# Varying an antibody Fv against formate dehydrogenase subunit delta

The antibody covered a mostly helical surface of formate dehydrogenase subunit delta from Sporichthya, where methionines and alanines lay between basic side chains and ran into an aromatic-rich turn. All structures and effects on binding described here were predicted by computer, not measured.

Target, possibly a single domain of the protein: MNTKPPPRPAVKQAMAIAAQYKDKPGDKAAMMVAAQIRMFWDPHMQKLLRDGIAAGEVDDPVILKAVDLI

Starting Fv: VH: QVQLVQSGAEVKKPGASVKVSCRASGYTITDAFVSWVRQAPGQGLEWMGWIDPEKGLIDYSQKLQGRVTMTTDTSTNTVYMELRTLQSDDTAVYYCARNARDADGGIYTTGLDVWGQGTTVTVSS VL: DVVMTQSPLSLPVTLGQPASISCRSSQSVNYINGISVLNWFQQGPGQSPRRLIYKGSTRASGVPDRFSGSGSGTDFTLKISRVEAEDVGVYYCMQDPPSPHTFGGGTKVEIK

Backbone model:
């Protein structure tokens, strides 16, 4: 029984970024995820991440907070 | 044409602070991150940190954490870097440089594409 | 901590001849999907650095095509196909994660 859709590539990439900051406080981790997305992702990639969140693919609070910062 | 113009040279004593300005023209500072990079005499380049003027995101190099503050003034299109508790080994040329994004295949990648002229800071007793 | 090691530290070259500069990172320099975030800068005497190459191999606007970048992972090369007098200066590689940006130690190119 599946409780969460499998992550699309943009979500997987955001999860990989967040993993780099696992040892940071959540607010700092979210800021660093947001900074990397703002620095290296174009608007189309950012939209794909938002679409994955809307589809319920993300439960990591670091990624959810980071999206409010981009 | 995009330019970054920095404030003039400074001579300081150990323990003082310095605040260097970096005024942008040809673009709005909220469109890109700005990094600060320094170069001690005869040495290589050392990254100090970046600021995102649009969202207020900041990260400083671990070496300088606690002594450096970066701020912006969007009304004058200017970024500032303040380095406190200066020591003689902080003698360097300080550069601001733009981390602009270039669209490329769905992922923006950038280097420091535009550099200021540099600001010499000399710390001597 | 990613360490960028350049070689040689000093590169005397004959005008009109090729030059090759190596940059090696202590960890793979990849950003999302294997895209390299490796940059090259040139700093002429008394000047600010200027960007030559980004993304490992993409020339910046206004950079002559005698400059080329190659490599991936941990090993990167900057080549100048025919050195001109204006090419003297110090060349730096830089890896470009959001933090820190890490520079190589520099390679001084001079005409012998």

Binder residues carry H: for the heavy chain or L: for the light chain, and target residues have no prefix. Numbering is sequential along each chain. Each mutant was built on the best design so far and compared with it.

## H:L57F and L:D96L

H:L57, in CDR-H2, packed against M31, A34 and A35, while L:D96, in CDR-L3, only grazed F40. The modelled interface improved, and both changes were kept.

H:F57 retained the leucine's partners and also reached R38 and L69. Small alanines can leave room for a ring, which may explain the gain. L:L96 still hardly touched F40, but removing a charge beside it could also have helped.

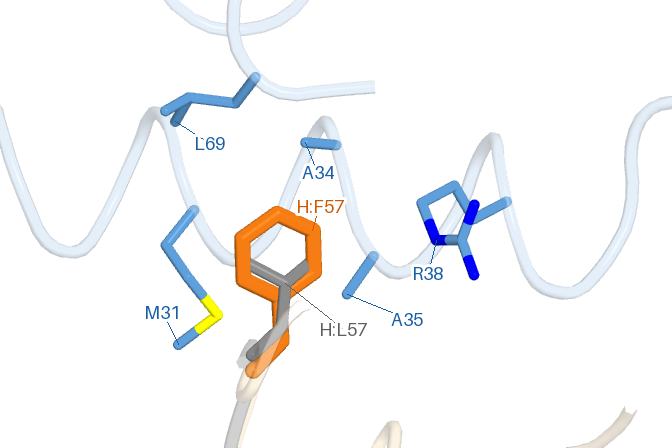
H:L57F beside M31, A34, A35, R38 and L69, with the old side chain gray, the new one orange and target residues blue. Throughout, dashed lines are the polar contacts of just the one model drawn; the text follows the consensus of the predictions, so the two can differ.

## H:D59L and H:Y108D

H:D59 formed a salt bridge with K28 and lay against M32. H:Y108, in CDR-H3, hydrogen-bonded to F40 backbone to backbone and packed on F40, W41 and D42. With these replacements, the modelled interface deteriorated.

H:L59 kept M32 but could not pair with K28. H:D108 kept only the backbone bond, which needs no particular side chain. Either loss may have outweighed the contacts gained elsewhere.

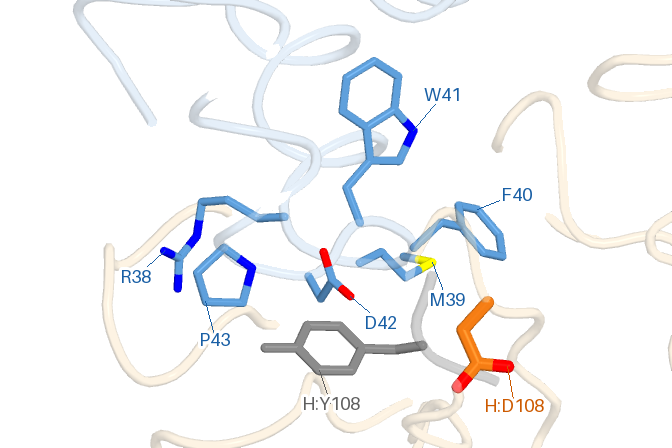
H:Y108D with target residues R38 through P43.

## H:I107R and L:Y31W

H:I107 rested on M45, and L:Y31, in CDR-L1, hydrogen-bonded to Q36 while packing on Q36 and F40. This mutant's modelled interface deteriorated.

H:R107 left M45 and merely brushed W41. L:W31 touched I17 and Q36 without the hydrogen bond or F40 packing, and H:Y108 lost its backbone bond. Both new side chains probably fitted this region poorly.

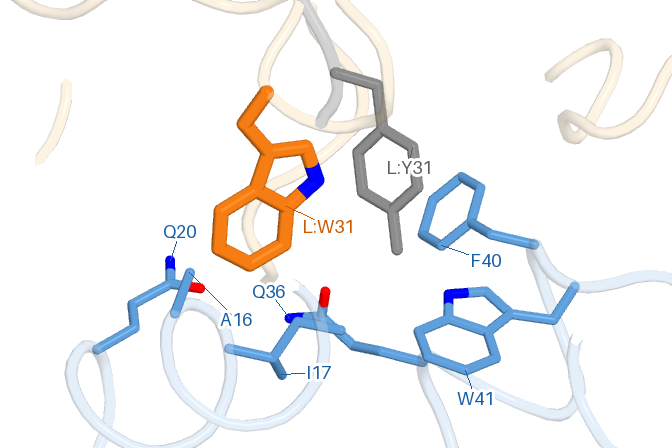
L:Y31W near I17, Q36, F40 and W41.

## H:D59N, H:G106D and L:Y31L

H:D59 held K28 and M32, H:G106 made a backbone bond with D42, and L:Y31 engaged Q36 and F40. The modelled interface deteriorated sharply.

The antibody adopted a different pose, with H:N59 on M45, L:L31 on R38 and M39, and H:D106 lacking a steady partner. Repulsion between the new aspartate and D42 is plausible, but so broad a rearrangement obscured the cause.

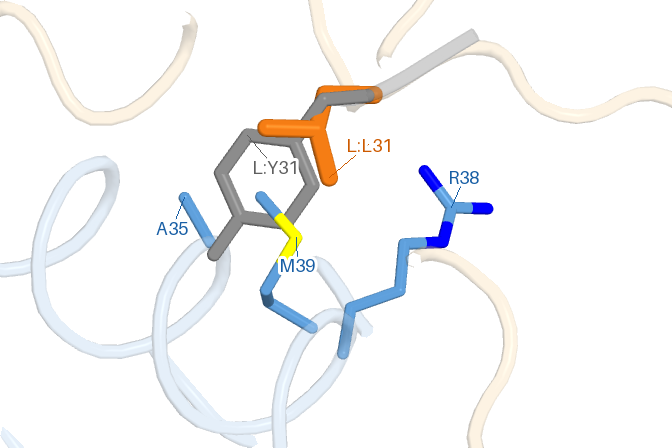
L:Y31L near A35, R38 and M39, with the old binder laid onto the new pose.

## H:F57D and H:Y108Q

H:F57 covered M31, A34, A35, R38 and L69, while H:Y108 lay along F40, W41 and D42. Exchanging both rings for polar groups made the modelled interface deteriorate.

H:D57 retained M31 and formed a salt bridge with R38, but H:E54 lost its own bridge to that arginine. H:Q108 kept the backbone bond and packed only on D42. Nonpolar coverage was apparently surrendered for little electrostatic return.

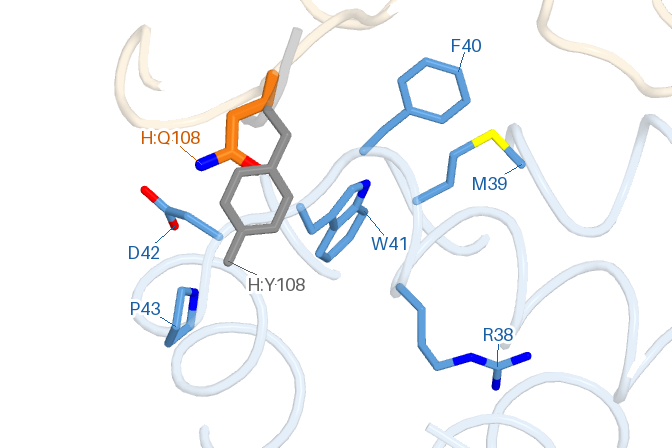
H:Y108Q alongside R38 through P43.

## H:F33Y and H:F57Y

H:F33, in CDR-H1, sat on A35, R38 and M39, near the patch under H:F57. Each ring received a hydroxyl, and the modelled interface deteriorated.

H:Y33 hydrogen-bonded to the backbone of A35, and H:Y57 to that of L69. However, the H:D59 salt bridge disappeared, as did the bonds from H:K55 to I70 and L:Y31 to Q36. Accommodating the hydroxyls may have cost more than their bonds repaid.

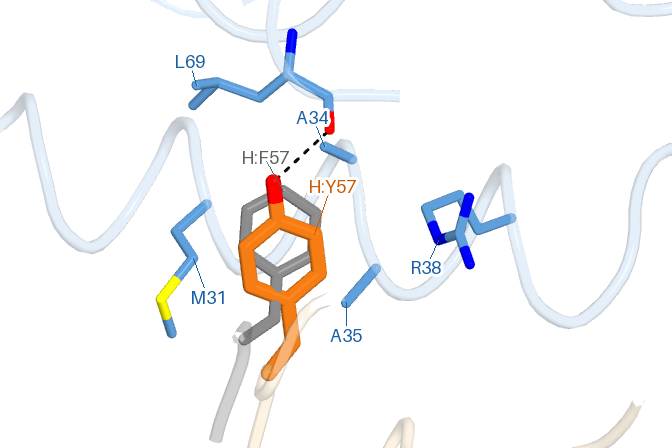
H:F57Y among M31, A34, A35, R38 and L69.

## H:F33V and H:I58A

H:F33 spanned A35, R38 and M39, and the backbone of H:I58 bonded to K28. A large deterioration of the modelled interface followed.

H:V33 reached only M39, and H:A58 barely met the target. H:Y108 also lost its backbone bond and its packing on F40 and W41, suggesting that smaller side chains here unsettled the neighbouring loop.

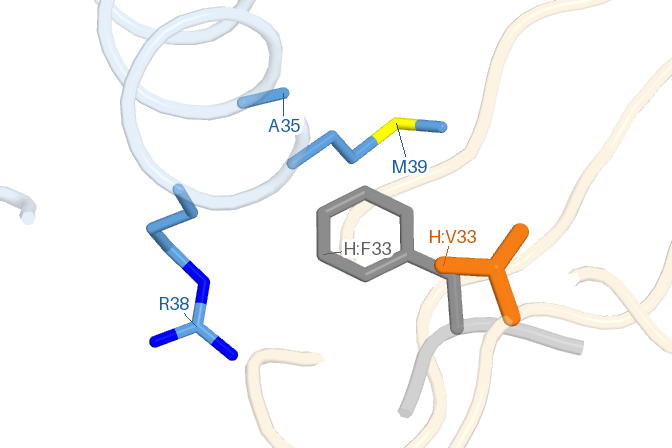
H:F33V facing A35, R38 and M39.

## H:I107Y and L:I32L

H:I107 packed on M45 alone, and L:I32 touched Q13 and W41. Here the modelled interface improved, so both changes were carried forward.

H:Y107 kept M45, added F40 and W41, and hydrogen-bonded to Q13. L:L32 settled against Q13 and I17, and H:G106 gained a backbone hydrogen bond to D42. Tyrosine seems suited to an aromatic patch with a polar rim, although its contribution was not separated from the leucine's.

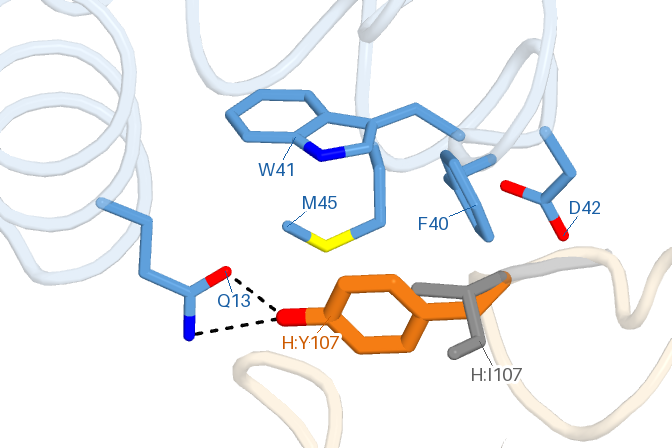
H:I107Y with Q13, F40, W41, D42 and M45.

## H:F33V and H:T110W

H:F33 still covered A35, R38 and M39, while H:T110 packed on M39 and F40. The pair caused the modelled interface to deteriorate.

Valine again reached only M39. H:W110, despite its size, touched only F40, and L:V37 lost contact with that residue. The tryptophan may have crowded F40 without making up for the missing ring at heavy position 33.

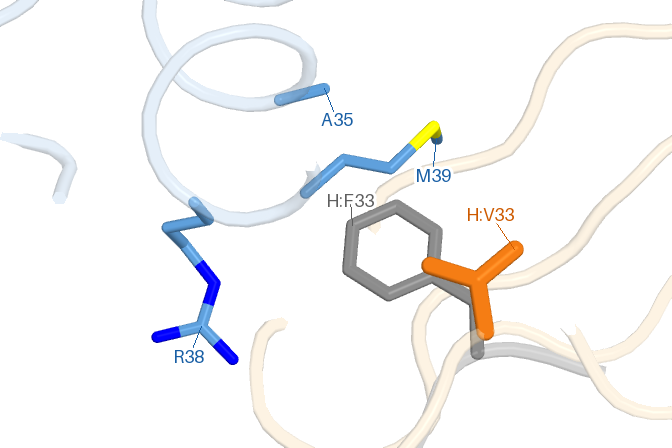
H:F33V beside A35, R38 and M39.

## H:A32H, H:I58T and L:P97V

Neither H:A32 nor L:P97 had a steady target contact, and H:I58 by now only skimmed K28 and M31. The modelled interface improved, and this mutant became the best design so far.

H:T58 made a backbone hydrogen bond to K28, while H:H32 and L:V97 still had no steady partners. H:F57 lost its packing on R38, and H:G106 one of its bonds to D42. These contacts did not clearly explain the gain.

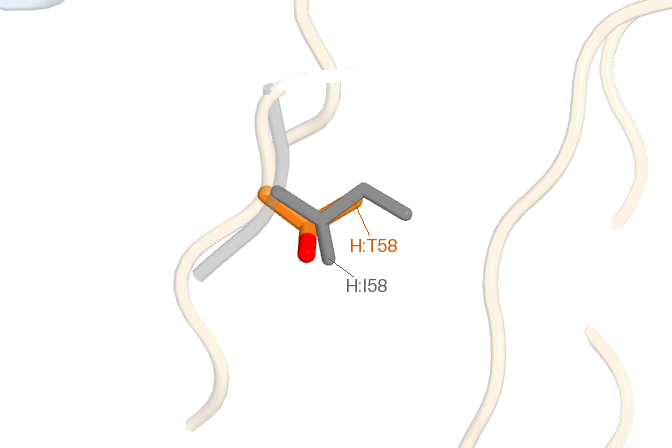
H:I58T, with no target residue close enough to be drawn.

## L:Y31I and L:L96F

L:Y31 now hydrogen-bonded to Q36 and W41 and packed on both, as well as on F40. L:L96 scarcely touched F40. The modelled interface deteriorated greatly.

L:F96 did pack on F40, but L:I31 only grazed it and lost the tyrosine's other partners. Heavy-chain contacts with A34 and M39 also dropped away. Isoleucine, lacking both ring and hydroxyl, probably could not fill the tyrosine's role.

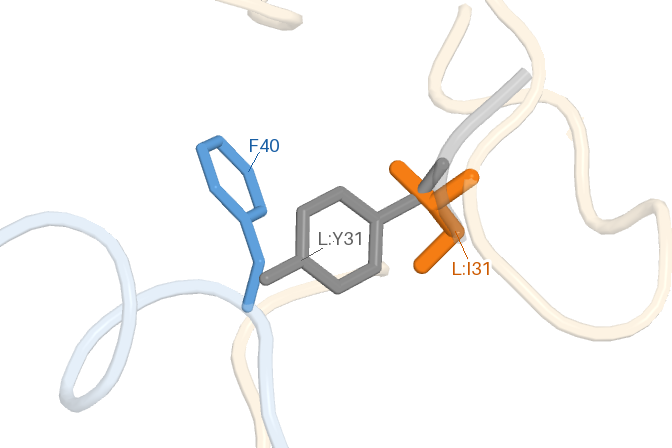
L:Y31I near F40, with the old binder laid onto the new pose.

## H:Y108L and L:Y31L

Both tyrosines packed on F40 and W41, with H:Y108 also meeting D42 and L:Y31 meeting Q36. With leucines in their place, the modelled interface deteriorated.

H:L108 preserved the old contacts and added M39, whereas L:L31 kept only F40 and made no hydrogen bonds. That contrast points toward the light-chain change, without isolating it.

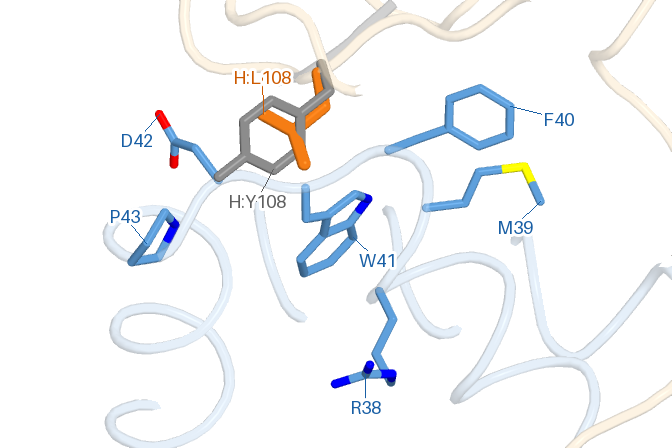
H:Y108L against R38 through P43.

## H:E54K, H:K55L and L:Y31F

H:E54 formed a salt bridge with R38. H:K55 lay against that arginine despite their like charges and bonded to the I70 backbone, while L:Y31 bonded to Q36 and W41. The result was a steep deterioration of the modelled interface.

H:K54 put positive charge beside R38, H:L55 lost the I70 bond, and L:F31 packed on F40 and W41 without hydrogen bonding. CDR-H3 also lost bonds to the backbones of R38, F40 and D42. Charge reversal and the missing polar groups could all have contributed.

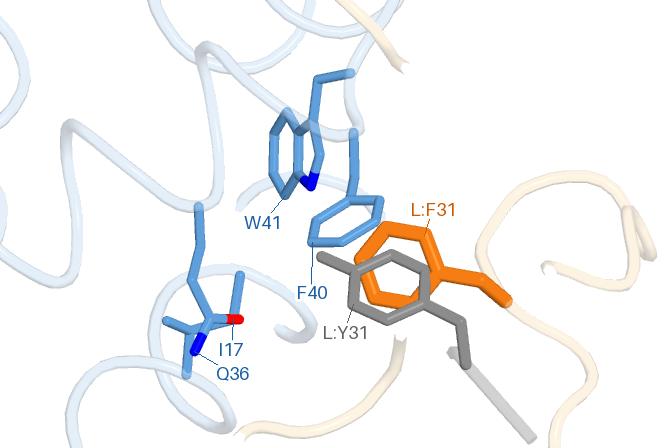
L:Y31F among I17, Q36, F40 and W41.

## H:D59F and H:G106N

H:D59 at this stage only packed on M32, and H:G106 bonded backbone to backbone with D42. In this mutant the modelled interface deteriorated severely.

H:F59 still touched M32, but H:N106 barely reached W41 and D42, and H:Y107 left F40. Asparagine, like aspartate earlier, failed to keep the backbone bond, so this close approach may depend on glycine's small size and flexibility.

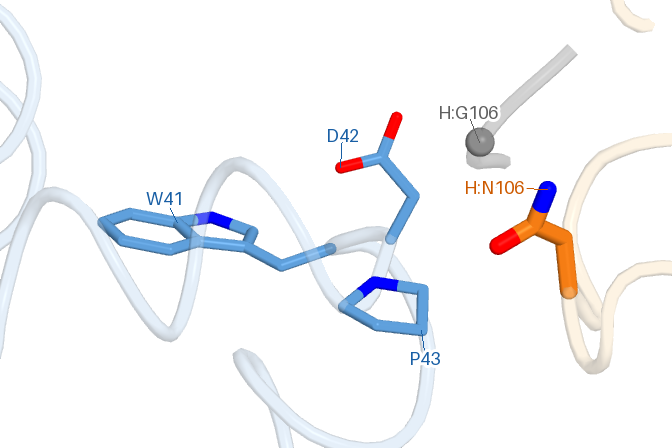
H:G106N near W41, D42 and P43, with the old binder laid onto the new pose.

## H:D52I, H:R101K and H:T110Q

H:D52 made a salt bridge with R38, H:R101 bonded to the R38 backbone, and H:T110 packed on M39 and F40. The modelled interface deteriorated by a wide margin.

H:I52 packed on A35 and R38 but offered no countercharge, and neither H:K101 nor H:Q110 held a steady contact. New CDR-H3 contacts with M39 and D42 apparently could not offset the weakened polar network around R38.

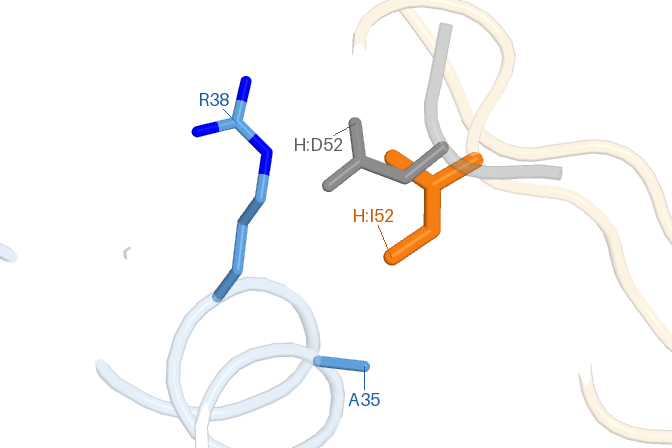
H:D52I beside A35 and R38.

## The final design and what this target wants

The best design overall combined H:A32H, H:L57F, H:I58T, H:I107Y, L:I32L, L:D96L and L:P97V. Its modelled interface was confidently predicted and greatly improved over the start.

Final Fv: VH: QVQLVQSGAEVKKPGASVKVSCRASGYTITDHFVSWVRQAPGQGLEWMGWIDPEKGFTDYSQKLQGRVTMTTDTSTNTVYMELRTLQSDDTAVYYCARNARDADGGYYTTGLDVWGQGTTVTVSS VL: DVVMTQSPLSLPVTLGQPASISCRSSQSVNYLNGISVLNWFQQGPGQSPRRLIYKGSTRASGVPDRFSGSGSGTDFTLKISRVEAEDVGVYYCMQLVPSPHTFGGGTKVEIK

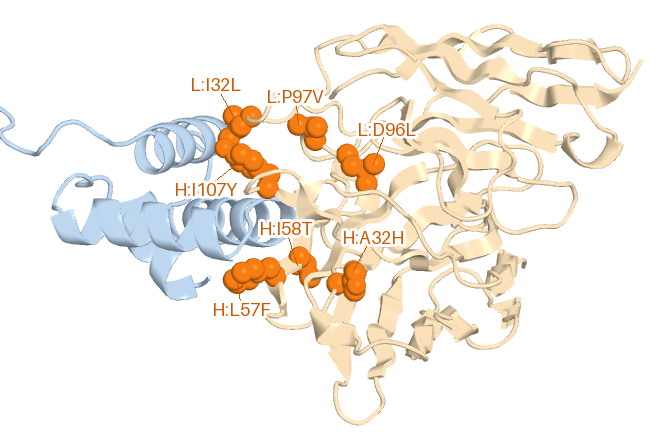
The final complex, with the target pale blue, the binder pale orange and side chains that differ from the start as orange spheres.

Because changes always came in groups, preferences at single positions remain inferences. Along the helix, the predictions favor nonpolar rings: H:F33 and H:W50 over A35 and M39, and H:F57 over M31, A34 and L69. At R38 they favor the acidic pair H:D52 and H:E54, with H:R101 bonding to its backbone.

Around F40 and W41, they favor tyrosines at H:107 and L:31, whose rings pack while their hydroxyls can reach Q13 and Q36. H:108 appears to need a bulky, largely nonpolar side chain, supported by glycine at H:106 and a compact threonine at H:110.

The predictions argue against shrinking H:F33, making the H:F57 patch polar, removing the acids beside R38, adding a side chain at H:106 or replacing L:Y31. They also discourage gaining a new polar bond at the expense of established contacts.